Biochemist: A methionine lies midway along a helical stretch of this site, on an arthropod receptor tyrosine kinase, and the binder is a nanobody.

The target sequence: MSRDIYRADYYRKGGRTMIPVKWMPPEAFLDGVFTTKTDVWSFGVLLWEVMTLGQLPYPGRGNTEVMQLVMDGGRLDSPSNCPAPVYGVMCQCWQRVPEERPTFATVLERLDYCLQVGTSACQPGGDSLRISC

The starting nanobody: QVQLQESGGGLVQAGGSLRLSCAASGSDIFILSSGWYRQAPGKQRELVAHSRGLRPAEYADSVKGRFTISRDNAKNTVYLQMNSLKPEDTAVYYCNARIYSDRFGKRDYWGQGTQVTVSS

Modelled complex:
């Protein structure tokens, strides 16, 4: 995926403004604020897509419904076979307050740990309790 | 089509209260920011109150403590509660909102205005 697909949807949709809302945190879609922490949120949604093997986020919901859901504290549910620690990283990326979101370095470290401790510690249905954000 | 419609204006005695409403019509819309402006005869339009995203509402100095902007997202309606009204608050009040819709993206809309008259 080109680096510009994220920004292209924001700027290149002709005379109509198109917002990639399903990948945006509240400060981005409400205030047009884009920082490293807004990118961390979007990465969380991308990770969710990877763990669902390419499902679209918020299926059956339009952009306005997603904006309202997110503003009300709603989040994407854990994918079926997603290890609880990996979903935990997604939830950290989706903190309402940008400063509470991890840095990319921390995100990668936590994900790398899941890969290093192997399939048994990170497998779905292990000792881990299912979490919700 | 997205449209803004003000209501709730009228004549009120000094010291009284009014609540203005601004209803956004249209399917699948989301209000991103909203505000109230006013224009008295012979004067330039001025900002009264503005609510944007996650930030605290902003008010003109002349109305601070007396006016409150609010919103009901379920009804797509913005309100201006006006208390302790003074004759100098007499003006046409206009609603403004930035609204997202899937059809039109982010667009700014204005209502047609509602008259508020405060008698001595």
């Amino acid at each position: 995926m080109s680096r510009d697909i994220y920004r292209a949807d924001y700027y290149r949709k002709g005379g109509r403004t198109m917002i990639p809302v399903k990948w945006m945190p509240p400060e981005a879609f409400l205030d047009g604020v884009f920082t490293t922490k807004t990118d961390v949120w979007s990465f969380g949604v991308l990770l969710w897509e990877v763990m669902t093997l390419g499902q679209l986020p918020y299926p059956g919901r339009g952009n306005t419904e997603v904006m309202q859901l997110v503003m009300d504290g709603g989040r994407l549910d854990s994918p079926s076979n997603c290890p609880a620690p990996v979903y935990g990283v997604m939830c950290q990326c989706w903190q309402r307050v940008p400063e509470e979101r991890p840095t990319f370095a921390t995100v990668l470290e936590r994900l790398d740990y899941c890969l290093q401790v192997g399939t048994s510690a990170c497998q779905p249905g292990g000792d881990s309790l299912r979490i919700s954000c | 089509q997205v449209q803004l419609q003000e209501s709730g204006g009228g004549l009120v005695q000094a010291g009284g209260s009014l609540r203005l409403s601004c209803a956004a019509s249209g399917s699948d819309i989301f209000i991103l920011s909203s505000g109230w402006y006013r224009q008295a005869p012979g004067k330039q339009r001025e900002l009264v109150a503005h609510s944007r995203g996650l930030r605290p509402a902003e008010y003109a100095d002349s109305v601070k403590g007396r006016f409150t902007i609010s919103r009901d997202n379920a009804k797509n309606t913005v309100y201006l509660q006006m208390n302790s009204l003074k004759p100098e608050d007499t003006a046409v009040y206009y609603c403004n909102a930035r609204i997202y819709s899937d059809r039109f993206g982010k667009r700014d809309y204005w209502g047609q205005g509602t008259q508020v008259t405060v008698s001595s």

Where do they meet?

Structural biologist: Every structure and binding outcome here is computed, and none is measured. Numbering runs sequentially along each chain, without an antibody scheme. That methionine is target M67. Binder F30, in CDR1, rests against it and target L30, T64 and Q68. Binder Y100, in CDR3, touches target I19, N63, T64 and M67 and hydrogen-bonds to N63. Binder L54, in CDR2, meets target E27, L30 and R96.

Biochemist: What do the CDR3 replacements Y100G and F104M do?

Structural biologist: The design is far inferior to the start by the score, with no reliable placement. Glycine removes the ring and its hydrogen bond. Binder F104 has no consistent contact to lose, so I suspect Y100G.

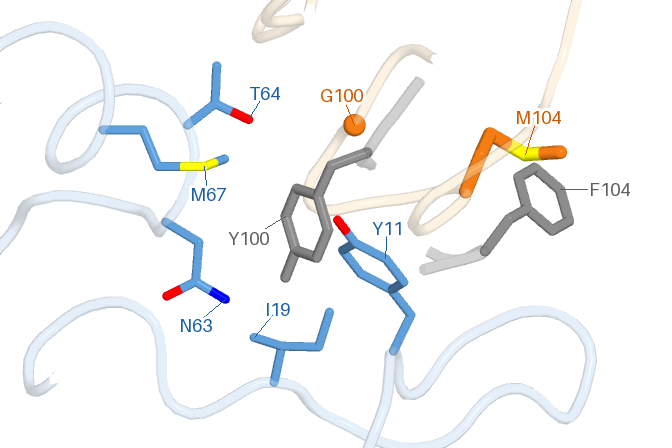
Y100G and F104M near target I19, N63, T64 and M67, with old side chains gray, new ones orange and target residues blue. Dashes in these pictures mark polar contacts in a single prediction; the description keeps to bonds found in a majority of the models.

Biochemist: And I29V with F30L, in CDR1?

Structural biologist: Inferior by the score. Binder position 29 only grazes target T64 either way. The leucine keeps target T64, M67 and Q68 and gains M71, but loses L30. A broad ring may cover this patch better.

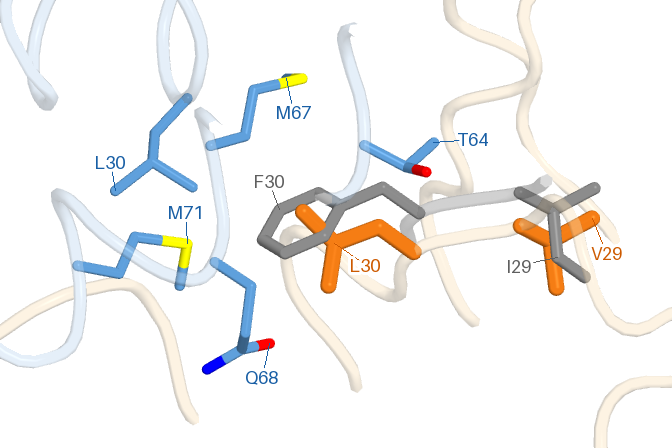
F30L and I29V beside target L30, T64, M67, Q68 and M71.

Biochemist: What about D28L and F30D in the same loop?

Structural biologist: By the score, far inferior, and the model cannot settle on a pose. Binder D28 is peripheral, so the likelier cause is putting a charge where F30 covers greasy side chains.

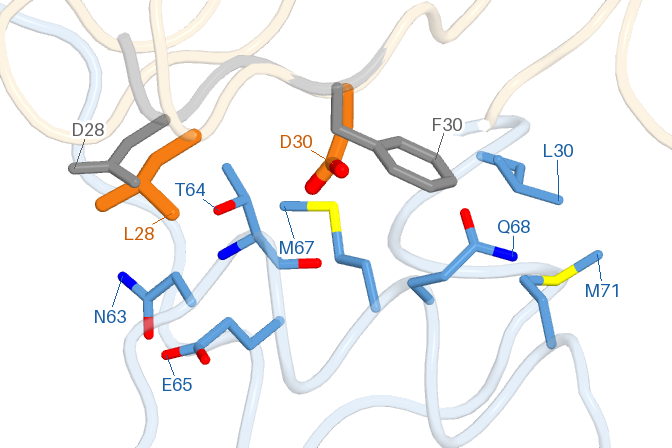
F30D and D28L laid onto the earlier pose, near target L30, T64, M67 and Q68.

Biochemist: Suppose D28P comes with G53Y, in CDR2.

Structural biologist: That is superior by the score and becomes the incumbent, our best design so far. Where glycine merely brushes target L30 and D31, tyrosine lies against L30 and M71, and the pose shifts. Proline hardly meets target T64 but may stiffen CDR1. Either could contribute.

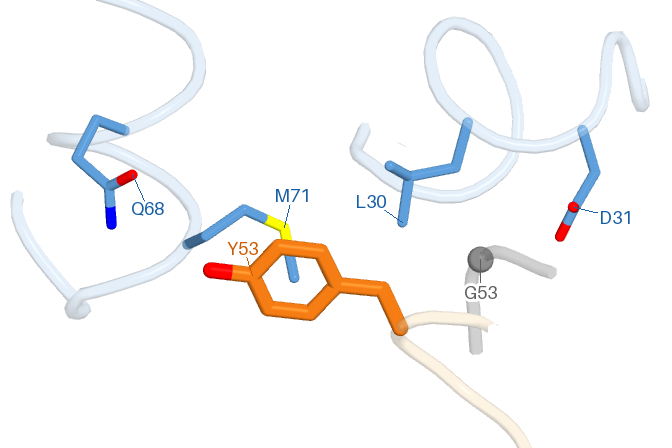
G53Y among target L30, D31, Q68 and M71.

Biochemist: How does Y100N fare on that background?

Structural biologist: It is inferior by the score. The tyrosine spans target V21, N63, T64 and M67, while asparagine reaches only M67. Binder D102 gains hydrogen bonds to target N63 and T64, apparently too little to make up for the ring.

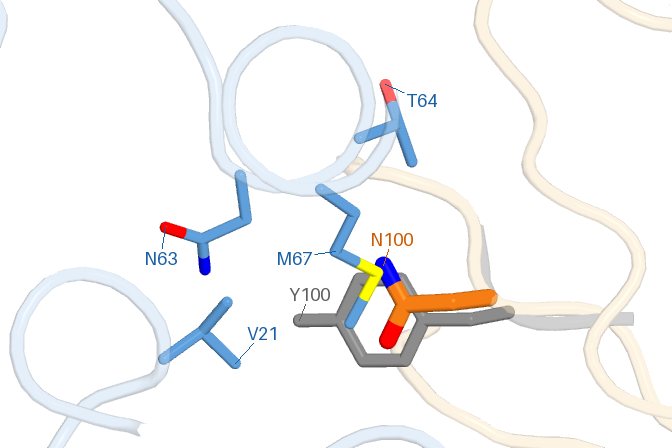
Y100N near target V21, N63, T64 and M67.

Biochemist: And trading hydroxyls, with F30Y and Y53F?

Structural biologist: This design is inferior to the incumbent by the score. Binder position 30 loses target L30 and M71, and position 53 also loses L30. Uncovering that leucine plausibly accounts for the drop.

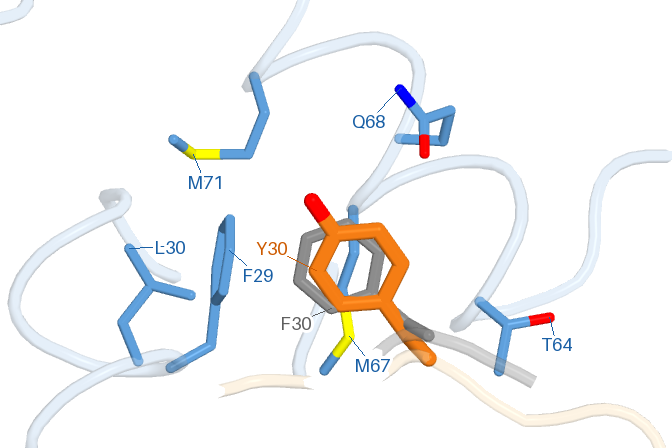
F30Y beside target L30, T64, M67, Q68 and M71.

Biochemist: What comes of L32P in CDR1 and D102W in CDR3?

Structural biologist: A far inferior design by the score, without a trustworthy pose. Proline replaces a leucine resting on target L30 and may distort the loop. Tryptophan could crowd target G62, N63 and T64, which the aspartate just skims.

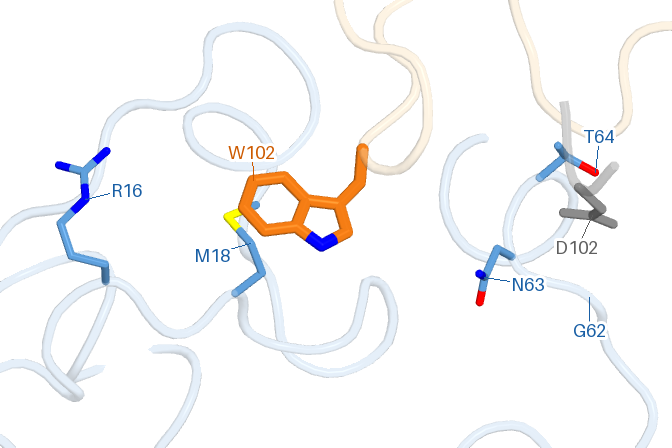
D102W laid onto the earlier pose, near target G62, N63 and T64.

Biochemist: Take Y53H with K106E, in CDR3.

Structural biologist: Superior by the score, so both carry forward. Histidine keeps the contacts with target L30 and M71. The lysine scarcely reaches target F29 and L30, whereas glutamate hydrogen-bonds to Y11 and forms a salt bridge with K13, on a target strand. Binder D102 also hydrogen-bonds to target T64 and the N63 backbone. The charge pairing probably helps, though it isn't isolated.

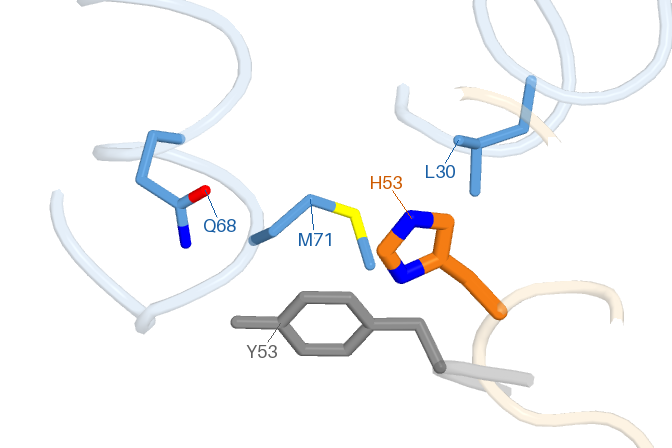
Y53H beside target L30, Q68 and M71.

Biochemist: What if H53Q is paired with E106K?

Structural biologist: The pair is inferior by the score. Glutamine retains target L30 and M71, but lysine gives up Y11 and K13 for Y10 as the pose moves. That fits a role for the salt bridge.

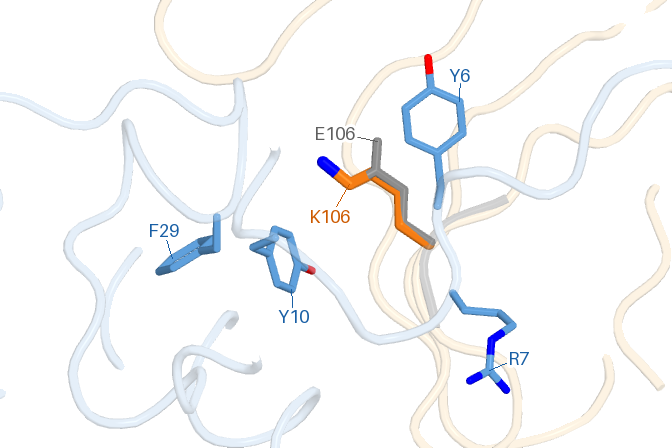
E106K near target Y6, R7, Y10 and F29, with the old binder laid onto the new pose.

Biochemist: How about Y100W and D102N?

Structural biologist: Far inferior by the score, and the placement is uncertain. Tryptophan lacks the hydroxyl and may be too bulky between target Y11 and M67. Asparagine removes a charge well suited to the target's N63 and T64 backbone, at the start of a helix.

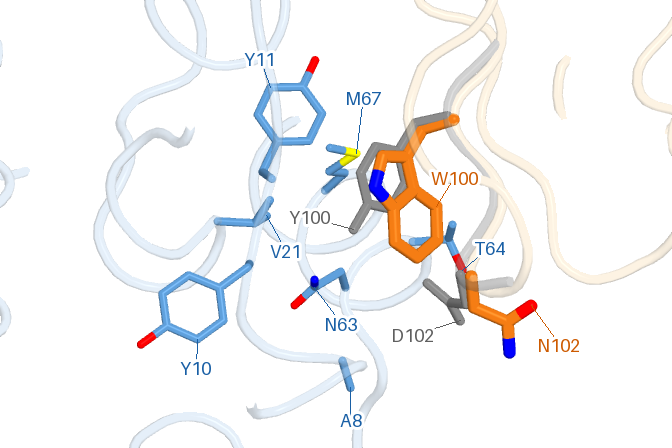
Y100W and D102N laid onto the earlier pose, near target Y11, V21, N63, T64 and M67.

Biochemist: And R55H, in CDR2, with E106F?

Structural biologist: They are about level with the incumbent by the score, so it stays. Histidine gains a hydrogen bond to target D31. Phenylalanine leaves target Y11 and K13 for V21, F29 and M67, and binder D102 lets go of T64. The new contacts may offset the lost ones.

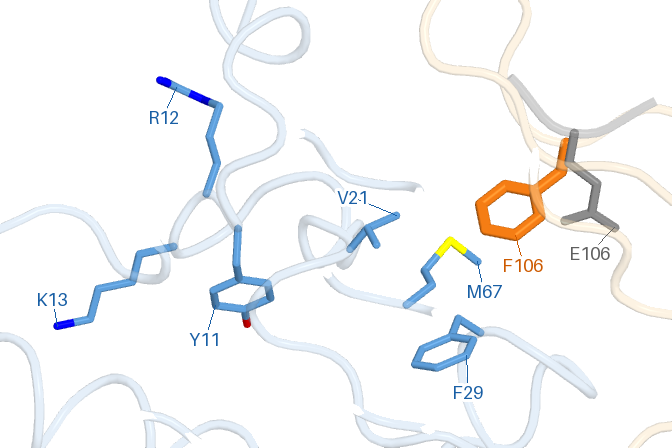
E106F among target Y11, K13, V21, F29 and M67.

Biochemist: What do L32A and S101A, in CDR1 and CDR3, give?

Structural biologist: By the score, a far inferior design. Alanine at binder position 32 almost loses target L30, while position 101 remains marginal to T64. The lost packing may matter, but the contacts don't explain so large a fall.

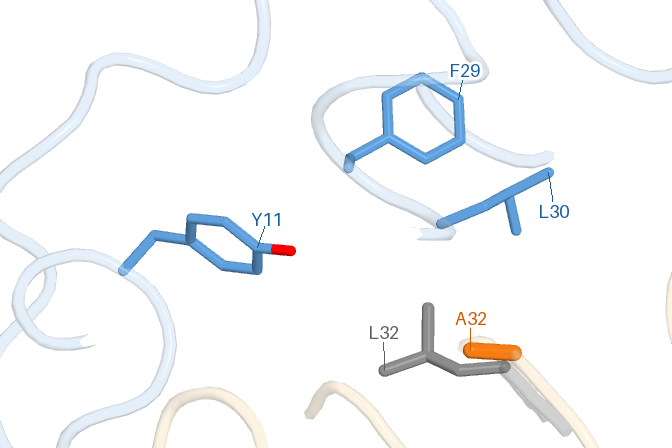
L32A near target Y11, F29 and L30.

Biochemist: What about R107G alone, in CDR3?

Structural biologist: It is superior by the score and becomes the incumbent. Neither residue contacts the target consistently. However, binder R98 now hydrogen-bonds to the target's L30 backbone, and binder Y100 trades packing on N63 and T64 for hydrogen bonds to the Y10 and R12 backbone. I infer that glycine lets the loop settle differently.

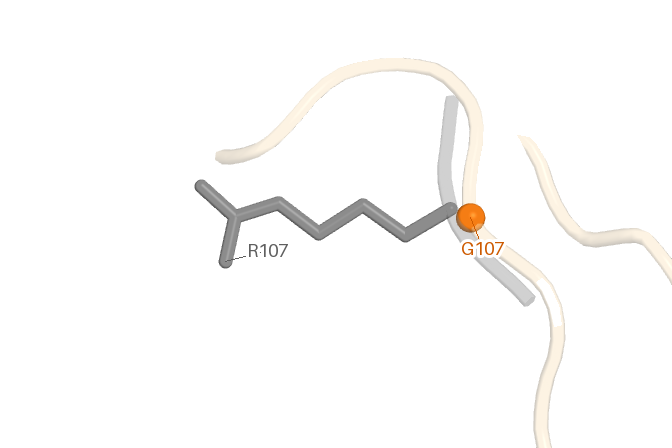
R107G, with no target residue close enough to be drawn.

Biochemist: Then L32Y with R98T, in CDR3?

Structural biologist: That design is far inferior by the score. The tyrosine adds target R3 and M67 to L30, but threonine loses the bond to the L30 backbone. The pose shifts, and binder Y100 leaves target Y10, Y11 and R12. Extra bulk seems a poor exchange for those bonds.

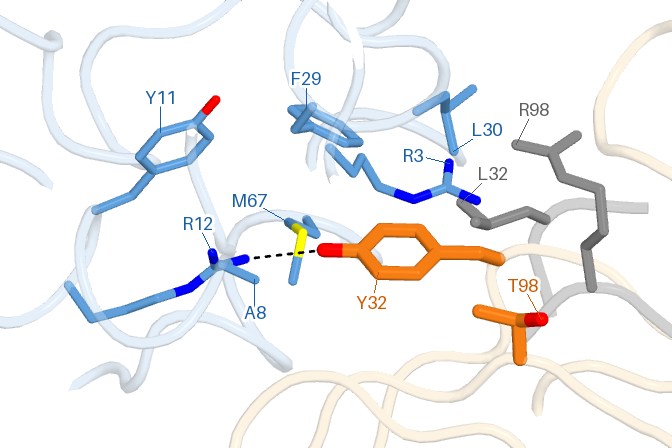
L32Y and R98T near target R3, Y11, R12, L30 and M67.

Biochemist: How do R52Y and L54D do, in CDR2?

Structural biologist: Roughly even by the score, so neither is kept. Binder position 52 loses a faint contact with target D31. The aspartate gives up the leucine's packing on target M71 but forms a salt bridge with R96, perhaps an equal trade.

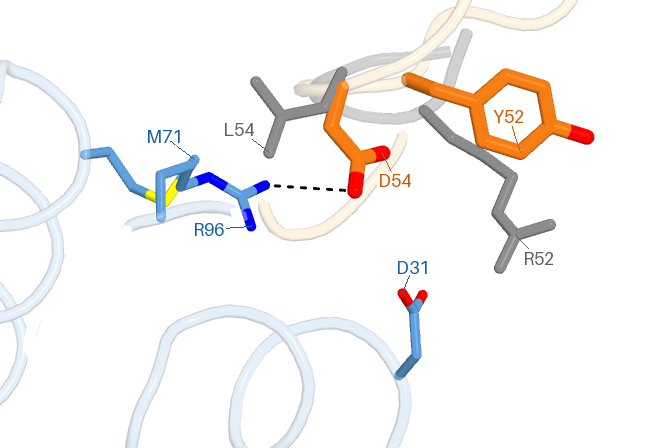
L54D and R52Y near target D31, M71 and R96.

Biochemist: And L54K with D102Y?

Structural biologist: Far inferior by the score, with no dependable pose. Lysine would put a positive charge beside target R96, and tyrosine removes the carboxylate that bonds to target N63 and T64. Either could be responsible.

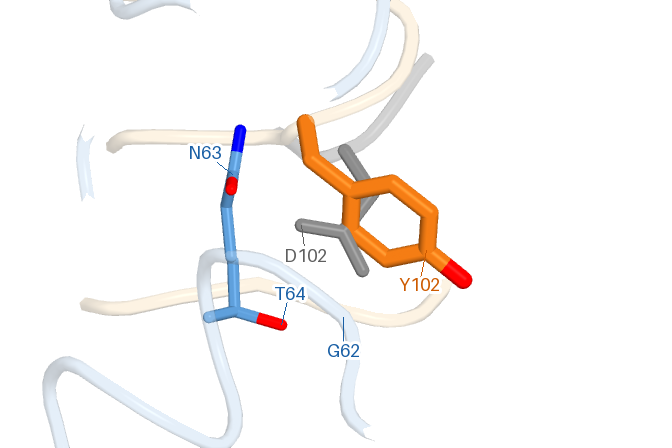
D102Y laid onto the earlier pose, near target G62, N63 and T64.

Biochemist: Which design is best overall?

Structural biologist: The one carrying D28P, G53H, K106E and R107G. It is far superior to the start by the score, and its interface is confidently predicted.

Its sequence: QVQLQESGGGLVQAGGSLRLSCAASGSPIFILSSGWYRQAPGKQRELVAHSRHLRPAEYADSVKGRFTISRDNAKNTVYLQMNSLKPEDTAVYYCNARIYSDRFGEGDYWGQGTQVTVSS

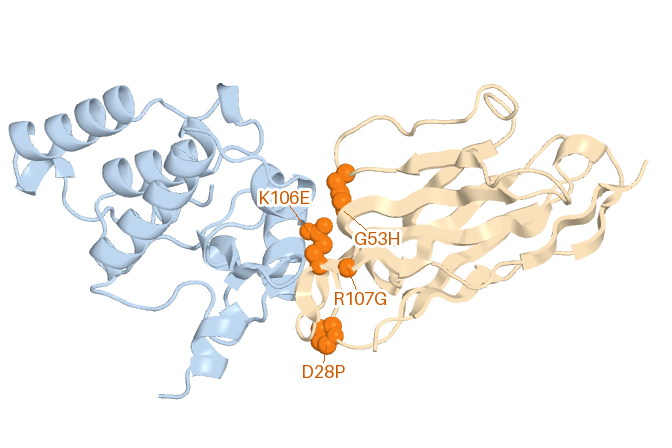
The whole final complex, with the target pale blue, the binder pale orange and side chains that differ from the start as orange spheres.

Biochemist: So what does this target want from a binder?

Structural biologist: The predictions favor covering its hydrophobic helical surface: binder F30 on target M67 and M71, binder L32 on target L30, and a ring such as binder H53 across target L30 and M71. Binder position 54 appears to accept leucine or aspartate beside target R96.

In CDR3 they favor tyrosine at 100, between target Y11 and M67, aspartate at 102 against target N63 and T64, and arginine at 98 for the target's L30 backbone. Glutamate at 106 pairs with target K13, though phenylalanine may serve through other contacts, and glycine at 107 seems to help indirectly.

They disfavor shrinking binder Y100. Less certainly, since these replacements come in pairs, they disfavor charge at binder position 30, replacing the leucine at 32, large rings at 102, and lysine at 54 or 106.